# Fitting a nanobody to a PIN family toxin

How does a binder cover greasy side chains when charged ones lie right beside them? That is the problem posed by this site on a putative toxin-antitoxin system toxin component of the PIN family, from Sphaerochaeta, where phenylalanine, leucine and methionine share a largely helical surface with glutamate and lysine.

Target sequence: MRRLFVVIDTNVLVSAMIKYDSNPGQVIEFAFKGEFIPVLNEQIVSEYKEVLARPKFKLTEELISFIIDGIVDKAVMIEAEEIKIDMPDPKDVVFYAVTMEAKKLTDTYLVTGNLKHFPSRSFIVTPKQLLEVLSLRR

Starting nanobody: QVQLQESGGGLVQPGGSLRLSCAASGSISFLNFMGWYRQAPGKQRELVAAIFGESLIDYADSVKGRFTISRDNAKNTVYLQMNSLKPEDTAVYYCTAQVSPSGEYYWGQGTQVTVSS

Modelled complex:
């Protein structure tokens, strides 16, 4: 089966770090395994580094780089034009914009722990829903 | 409340092999990160191999292709298979782990590996 493109909202990474034995953790594990192709840009990577550096995670810079490189190694880098869209959190615009750009190329999902922050779309899903999509495509 | 117990160290000839084991015990939900560090006399402790989650693995450049890290989640054990050993691999090898839910890091007592010339 051809692998999906997936844009991973930062809160999925945060949730995985809080409890890795979870649906968000399984999404991140599948990214490491290459079960889907993460879609990133420089802004998204920068945001991932910022959240992993939070003191509560007790991660060294070396371990942060280890995790980030694990995602980047499996990813494609896609730059998107800024989209003028009214979102509850302006930081979420980049995830939506990159998703819309990636969809021009192939089947793409945006996975988020907070659907309310995004427009209602069939390709914007929770970690649980993404895992169901991936299992059905086997 | 987590204890790490290393084993498998010893004296070996150059070109030989050793397999190190690190068994974790105590109140463990999941081991997010497990790794092997080493420290030779007069040198800084350095990362040898690490595994995060189930499948994200990295090695120090000096051991890549010779050492293999693996884990057995049923036994909460991480292994380091060390092949083609060189005198510069001589060090005390330490196991480390980061556990859920606390996020705390734990260290083993260390096991001596000596590669005699």
């Amino acid at each position: 089966m051809r692998r999906l493109f997936v844009v991973i909202d930062t809160n999925v990474l945060v949730s995985a770090m809080i409890k890795y034995d979870s649906n968000p953790g399984q999404v991140i594990e599948f990214a490491f395994k290459g079960e889907f192709i993460p879609v990133l840009n420089e802004q998204i990577v920068s945001e991932y580094k910022e959240v992993l550096a939070r003191p509560k995670f007790k991660l060294t810079e070396e371990l942060i780089s280890f995790i980030i490189d694990g995602i980047v190694d499996k990813a494609v880098m896609i730059e998107a034009e800024e989209i003028k869209i009214d979102m509850p959190d302006p930081k979420d615009v980049v995830f939506y914009a990159v998703t819309m750009e990636a969809k021009k190329l192939t089947d793409t999902y945006l996975v988020t722990g907070n659907l309310k922050h995004f427009p209602s779309r069939s390709f914007i899903v929770t970690p649980k829903q993404l895992l169901e999509v991936l299992s059905l495509r086997r | 409340q987590v204890q790490l117990q290393e084993s498998g160290g010893g004296l070996v000839q150059p070109g030989g092999s050793l397999r190190l084991s690190c068994a974790a015990s105590g109140s463990i939900s999941f081991l997010n990160f497990m790794g092997w560090y080493r420290q030779a006399p007069g040198k800084q402790r350095e990362l040898v191999a690490a595994i995060f989650g189930e499948s994200l693995i990295d090695y120090a450049d000096s051991v890549k292709g010779r050492f293999t890290i693996s884990r057995d989640n049923a036994k909460n054990t991480v292994y380091l298979q060390m092949n083609s050993l060189k005198p510069e691999d001589t060090a005390v090898y330490y196991c480390t782990a980061q556990v859920s839910p606390s996020g705390e890091y734990y260290w083993g007592q260390g096991t001596q590996v000596t590669v005699s010339s």

Every structure and binding outcome here comes from computation, not experiment. Numbering runs sequentially along each chain rather than following an antibody scheme. Each design edits the parent sequence, meaning the best nanobody so far.

## CDR2 and the hydrophobic patch

Binder Phe52 nestles among target Met17, Tyr20, Phe32, Phe66 and Ile67. Binder Gly53 and Gly103 only graze the target, while Glu104 forms a salt bridge with target Lys58. Is F52R/G53P/G103R/E104I favourable or unfavourable for binding?

Result: Predicted to be very unfavourable. No reliable pose emerges. Losing both an aromatic anchor and a salt bridge may be responsible, but the edits cannot be separated.

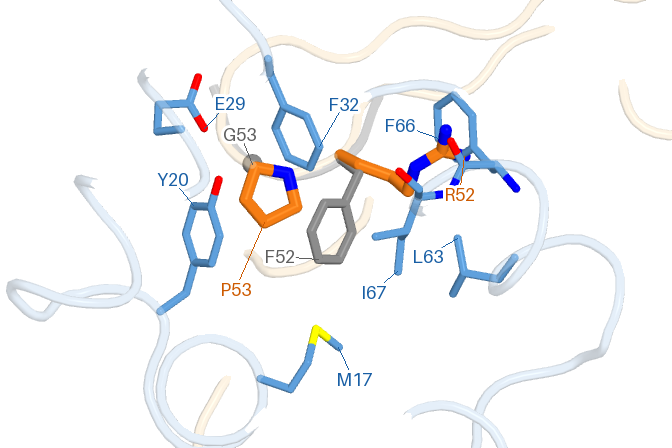
F52R/G53P laid onto the parent's pose, with old side chains gray, new ones orange, and target residues including Tyr20, Phe32 and Phe66 blue. Here and below, any dashes link polar atoms that lie close in one sampled model; the text counts only contacts that most of the models share.

F52R alone puts a charge in place of that same ring. Is it true that this would impair recognition?

Result: True, predicted recognition is impaired. Arg52 still reaches target Met17 and Tyr20 but loses Phe32, Phe66 and Ile67. Its charged tip probably suits this oily patch poorly.

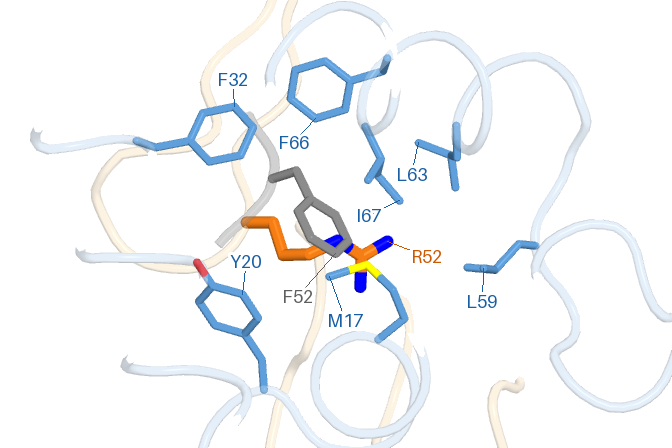
F52R among target Met17, Tyr20, Phe32, Phe66 and Ile67.

Binder Ser55 hydrogen-bonds to target Glu29 through both side chain and backbone and touches Lys33, while binder Asp58 rests on target Phe66. Does S55A/D58K improve or worsen binding?

Result: It improves predicted binding and becomes the parent sequence. Ala55 keeps the backbone bond and adds contact with target Phe32, and binder Lys58 stays against Phe66. Better nonpolar packing may outweigh the lost hydroxyl bond, though either edit could supply the gain.

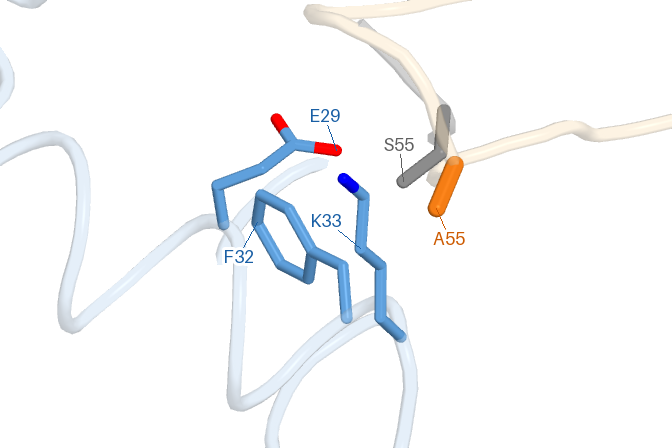
S55A beside target Glu29, Phe32 and Lys33.

Binder Phe30 now touches target Asp21, Glu54 forms a salt bridge with target Lys33, Ala55 lies against target Phe32, and Gln98 brushes target Thr60 and Leu63. Is F30N/E54H/A55D/Q98I a poorer binder than the parent sequence?

Result: Yes, it is modelled as poorer. Ile98 gains packing against target Leu63, but Asn30 holds no steady contact, His54 loses the salt bridge, and Asp55 sits near the negative target Glu29. These costs plausibly exceed the gains.

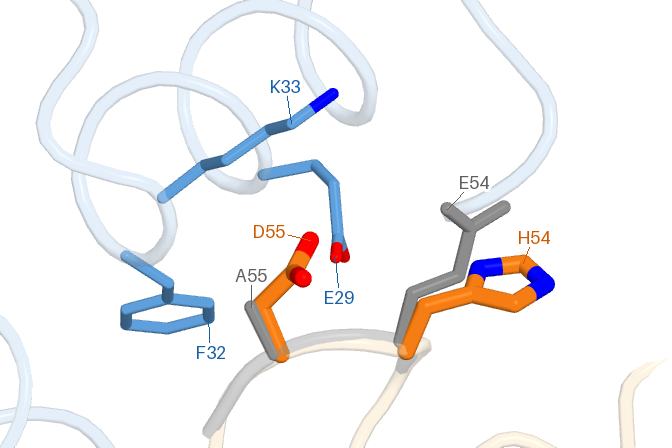
E54H/A55D near target Glu29, Phe32 and Lys33.

Binder Leu56 lies across target Phe32, Phe66 and Ile67. Is L56S predicted to strengthen or weaken binding?

Result: Predicted to weaken it. Ser56 retains only target Phe32, apparently being too short and polar to span the patch.

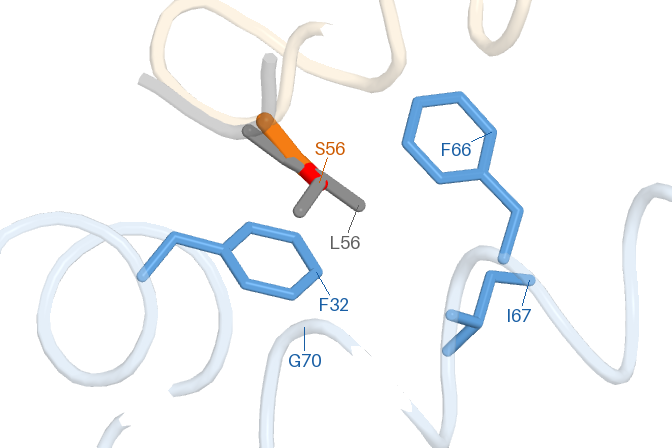
L56S facing target Phe32, Phe66, Ile67 and Gly70.

Binder Gly53 skims target Tyr20 and Glu29, and Ala55 meets target Phe32 and Lys33. Is G53I/A55F worse at binding than the parent sequence?

Result: Yes, it is predicted to be far worse, with no dependable pose. The added bulk may crowd the loop, or the backbone may need glycine's freedom to turn.

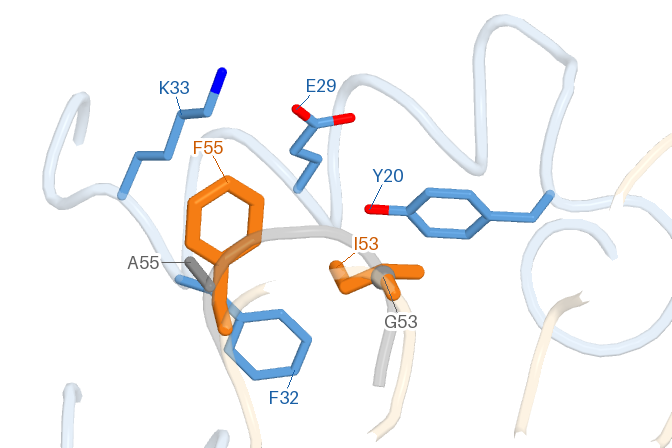
G53I/A55F with target Tyr20, Glu29, Phe32 and Lys33.

Binder Phe52 covers the hydrophobic patch, now including target Leu63, while its neighbour Gly53 makes little contact. Is F52I/G53A favourable or unfavourable?

Result: Strongly unfavourable in the prediction. The nanobody cannot be placed with confidence. Staying nonpolar seems insufficient, so the ring's shape, the glycine or both may matter.

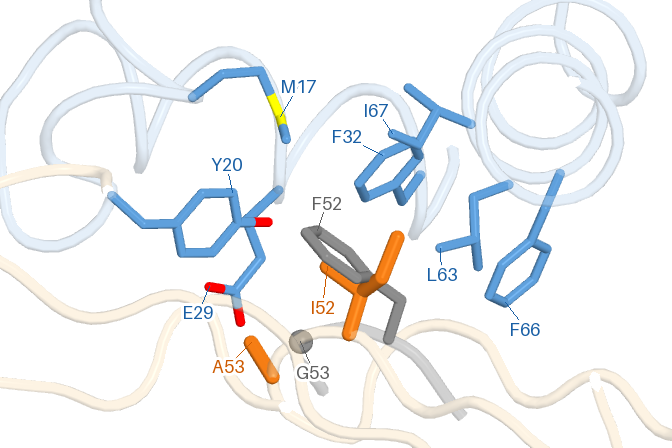
F52I/G53A amid target Met17, Tyr20, Phe32 and Phe66.

G53L/A55L/L56G/P101T changes that glycine, two binder residues resting on target Phe32, and Pro101, which lightly touches target Met17 and the Phe57 to Leu59 stretch. Would it impair recognition?

Result: Yes, predicted recognition is severely impaired, and no trustworthy pose remains. Stripping away Leu56 is one likely cost, given L56S, but the other edits may contribute.

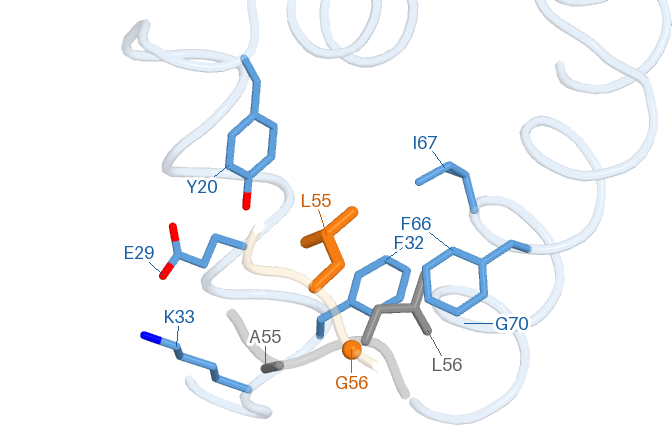
A55L/L56G near target Phe32, Lys33, Phe66 and Ile67.

## The rim and CDR3

Binder Ile57 hardly reaches target Phe66, and Gly103 just brushes target Lys58. Can you tell whether I57L/G103R improves or worsens binding?

Result: Neither; the prediction looks neutral, and the parent sequence stays. Leu57 and Arg103 remain just as peripheral, which probably explains the indifference.

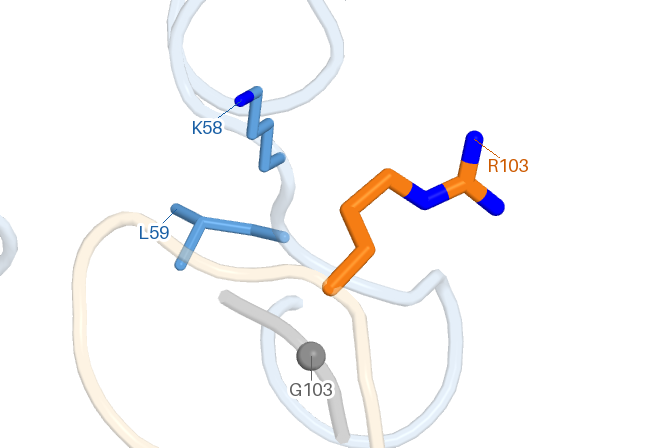
G103R beside target Lys58 and Leu59.

Binder Ala55 bonds through its backbone to target Glu29 and touches Phe32 and Lys33. Is A55Y a poorer binder than the parent sequence?

Result: No, it is computed to be equivalent, and is not kept. Tyr55 lies against those residues, but the backbone bond disappears, as does binder Glu54's salt bridge. Extra packing may offset the losses. Room for a ring here also casts suspicion on G53I in the earlier G53I/A55F design.

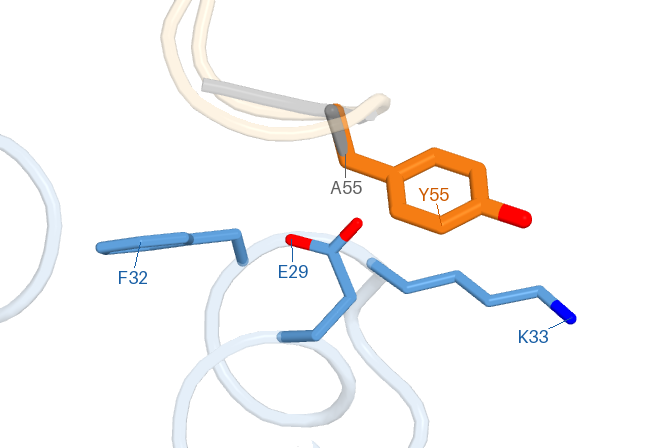
A55Y against target Glu29, Phe32 and Lys33.

Binder Phe33 leans on target Phe66. Binder Ile57, Gln98 and Ser102 make only glancing contact, near target Phe66, Leu63 and Lys58 respectively. Is F33Y/I57T/Q98L/S102G predicted to strengthen or weaken binding?

Result: Predicted to strengthen it, so all four edits join the parent sequence. Tyr33 touches target Leu63 as well as Phe66, and Gly102 forms a hydrogen bond between its backbone and that of target Phe57. Thr57 and Leu98 stay marginal. The new contacts could explain the gain, but no edit is tested alone.

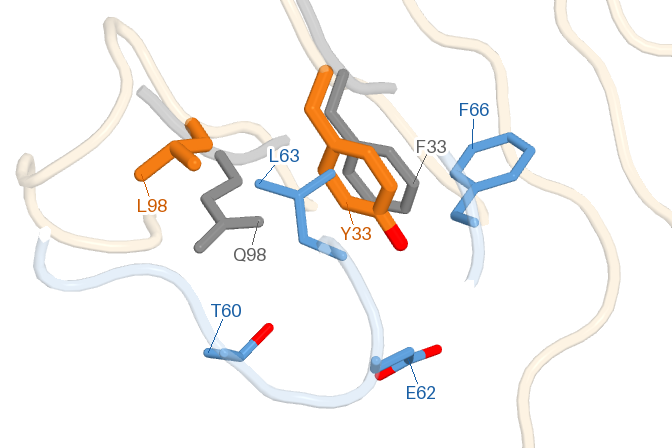
F33Y/Q98L near target Thr60, Glu62, Leu63 and Phe66.

## The patch between CDR1 and CDR2

Binder Phe52 fills the patch, Glu54 pairs with target Lys33, Leu98 grazes target Leu63, and Gly102 bonds to target Phe57. Is F52W/E54L/L98M/G102T worse at binding than the parent sequence?

Result: Yes, it is predicted to be worse. Trp52 reaches target Ala16 and Ile28 but leaves Leu63 and Phe66, while Met98 settles against target Leu59 and Leu63. The salt bridge and the bond to Phe57 vanish, and the new contacts apparently cannot compensate.

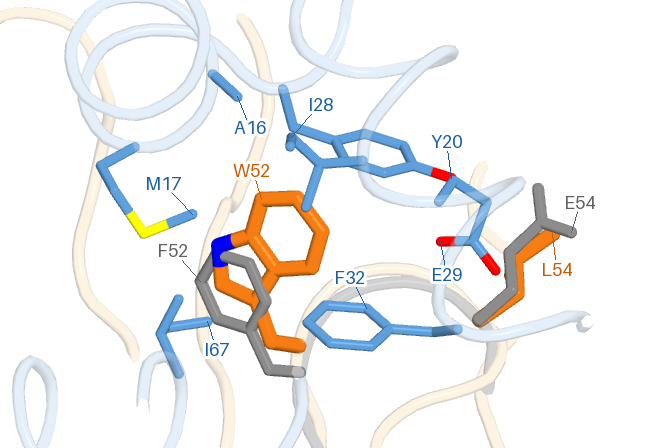
F52W/E54L among target Ala16, Met17, Tyr20, Ile28, Glu29 and Phe32.

Binder Tyr33 covers target Leu63 and Phe66, and Leu56 spans target Phe32, Phe66, Ile67 and Gly70. Is Y33D/L56R favourable or unfavourable?

Result: Expected to be highly unfavourable. No convincing pose is found. Both edits put charges against nonpolar surface, where shedding their water is probably costly.

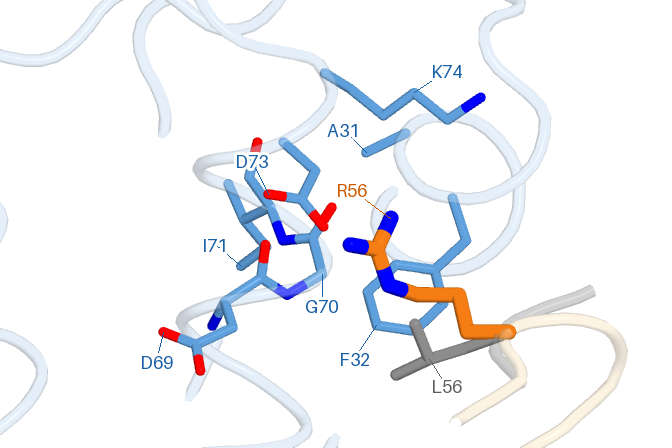
L56R laid onto the parent's pose, near target Phe32, Asp69, Gly70 and Asp73.

Binder Phe52 stretches from target Met17 to Phe66, which binder Lys58 also touches. Is it true that F52L/K58I would impair recognition?

Result: True, modelled recognition falls sharply. Ile58 still meets target Phe66, but Leu52 loses target Met17, Leu63 and Phe66. Leucine's smaller footprint is a plausible cause, although K58I may share the blame.

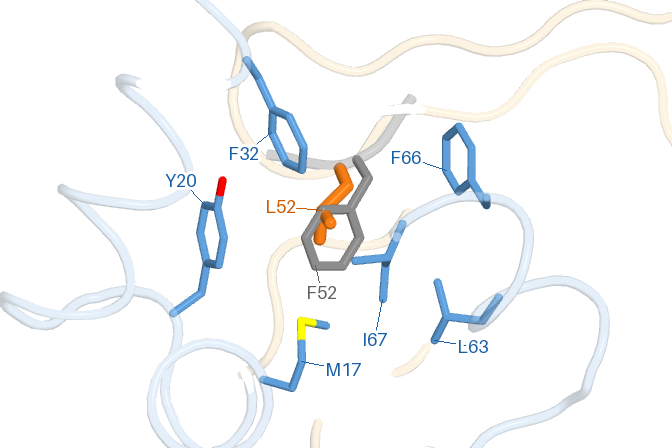
F52L with target Met17, Tyr20, Phe32, Leu63, Phe66 and Ile67.

Binder Ala55 sits by target Glu29, Phe32 and Lys33, while Leu98 scarcely contacts target Leu63. Does A55I/L98D improve or worsen binding?

Result: It worsens predicted binding. Ile55 keeps alanine's contacts and Asp98 remains peripheral, so the contacts do not explain the decline.

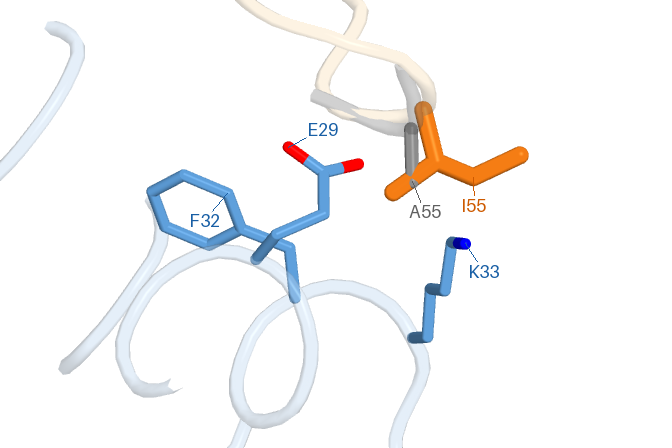
A55I beside target Glu29, Phe32 and Lys33.

Binder Asn32, in CDR1, only skims target Tyr20. Is N32V a poorer binder than the parent sequence?

Result: No, it is predicted to be better, and the edit is kept. Val32 rests against target Tyr20, whose ring probably suits a compact nonpolar neighbour better than an amide.

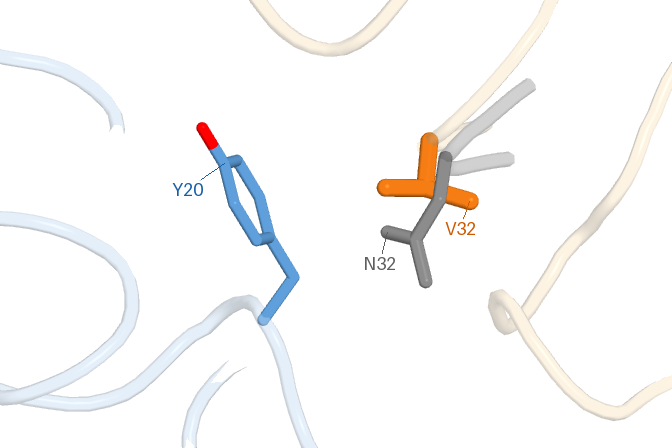
N32V next to target Tyr20.

## The whole interface

The best design carries N32V/F33Y/S55A/I57T/D58K/Q98L/S102G. It has a confidently modelled interface and is predicted to bind far better than the starting nanobody.

Final sequence: QVQLQESGGGLVQPGGSLRLSCAASGSISFLVYMGWYRQAPGKQRELVAAIFGEALTKYADSVKGRFTISRDNAKNTVYLQMNSLKPEDTAVYYCTALVSPGGEYYWGQGTQVTVSS

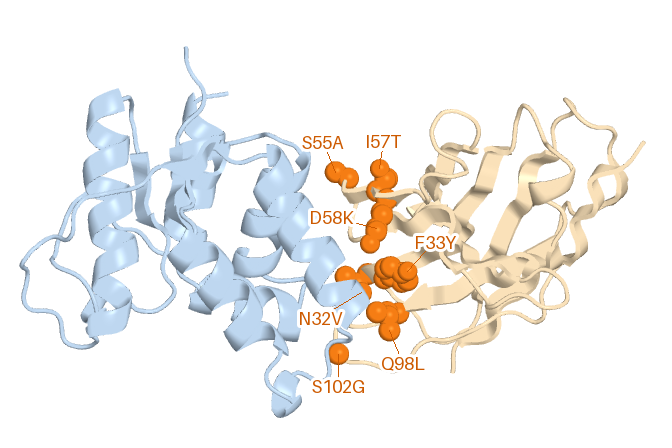
The final complex, with the target pale blue, the binder pale orange and side chains that differ from the start as orange spheres.

The predictions favour a hydrophobic centre built on binder Phe52 and Leu56, covering target Met17, Tyr20, Phe32, Leu63, Phe66 and Ile67. Every design that replaces either fares worse. Keeping binder Gly53 also looks prudent, although it is never edited alone.

Around that centre, they favour a small nonpolar side chain at binder position 32, facing target Tyr20. Grouped edits give less direct support to binder Tyr33 and Lys58 against target Phe66, Glu54 paired with target Lys33, and Ala55 with its backbone bonded to target Glu29. Binder Gly102 also arrives in a favourable group, though its backbone bond is not among the final model's contacts. Binder position 55 accepts tyrosine, and positions 57 and 103 appear tolerant.

Above all, the predictions argue against shrinking the binder's central side chains or placing charges at positions 33, 52 and 56, where they face the target's hydrophobic patch.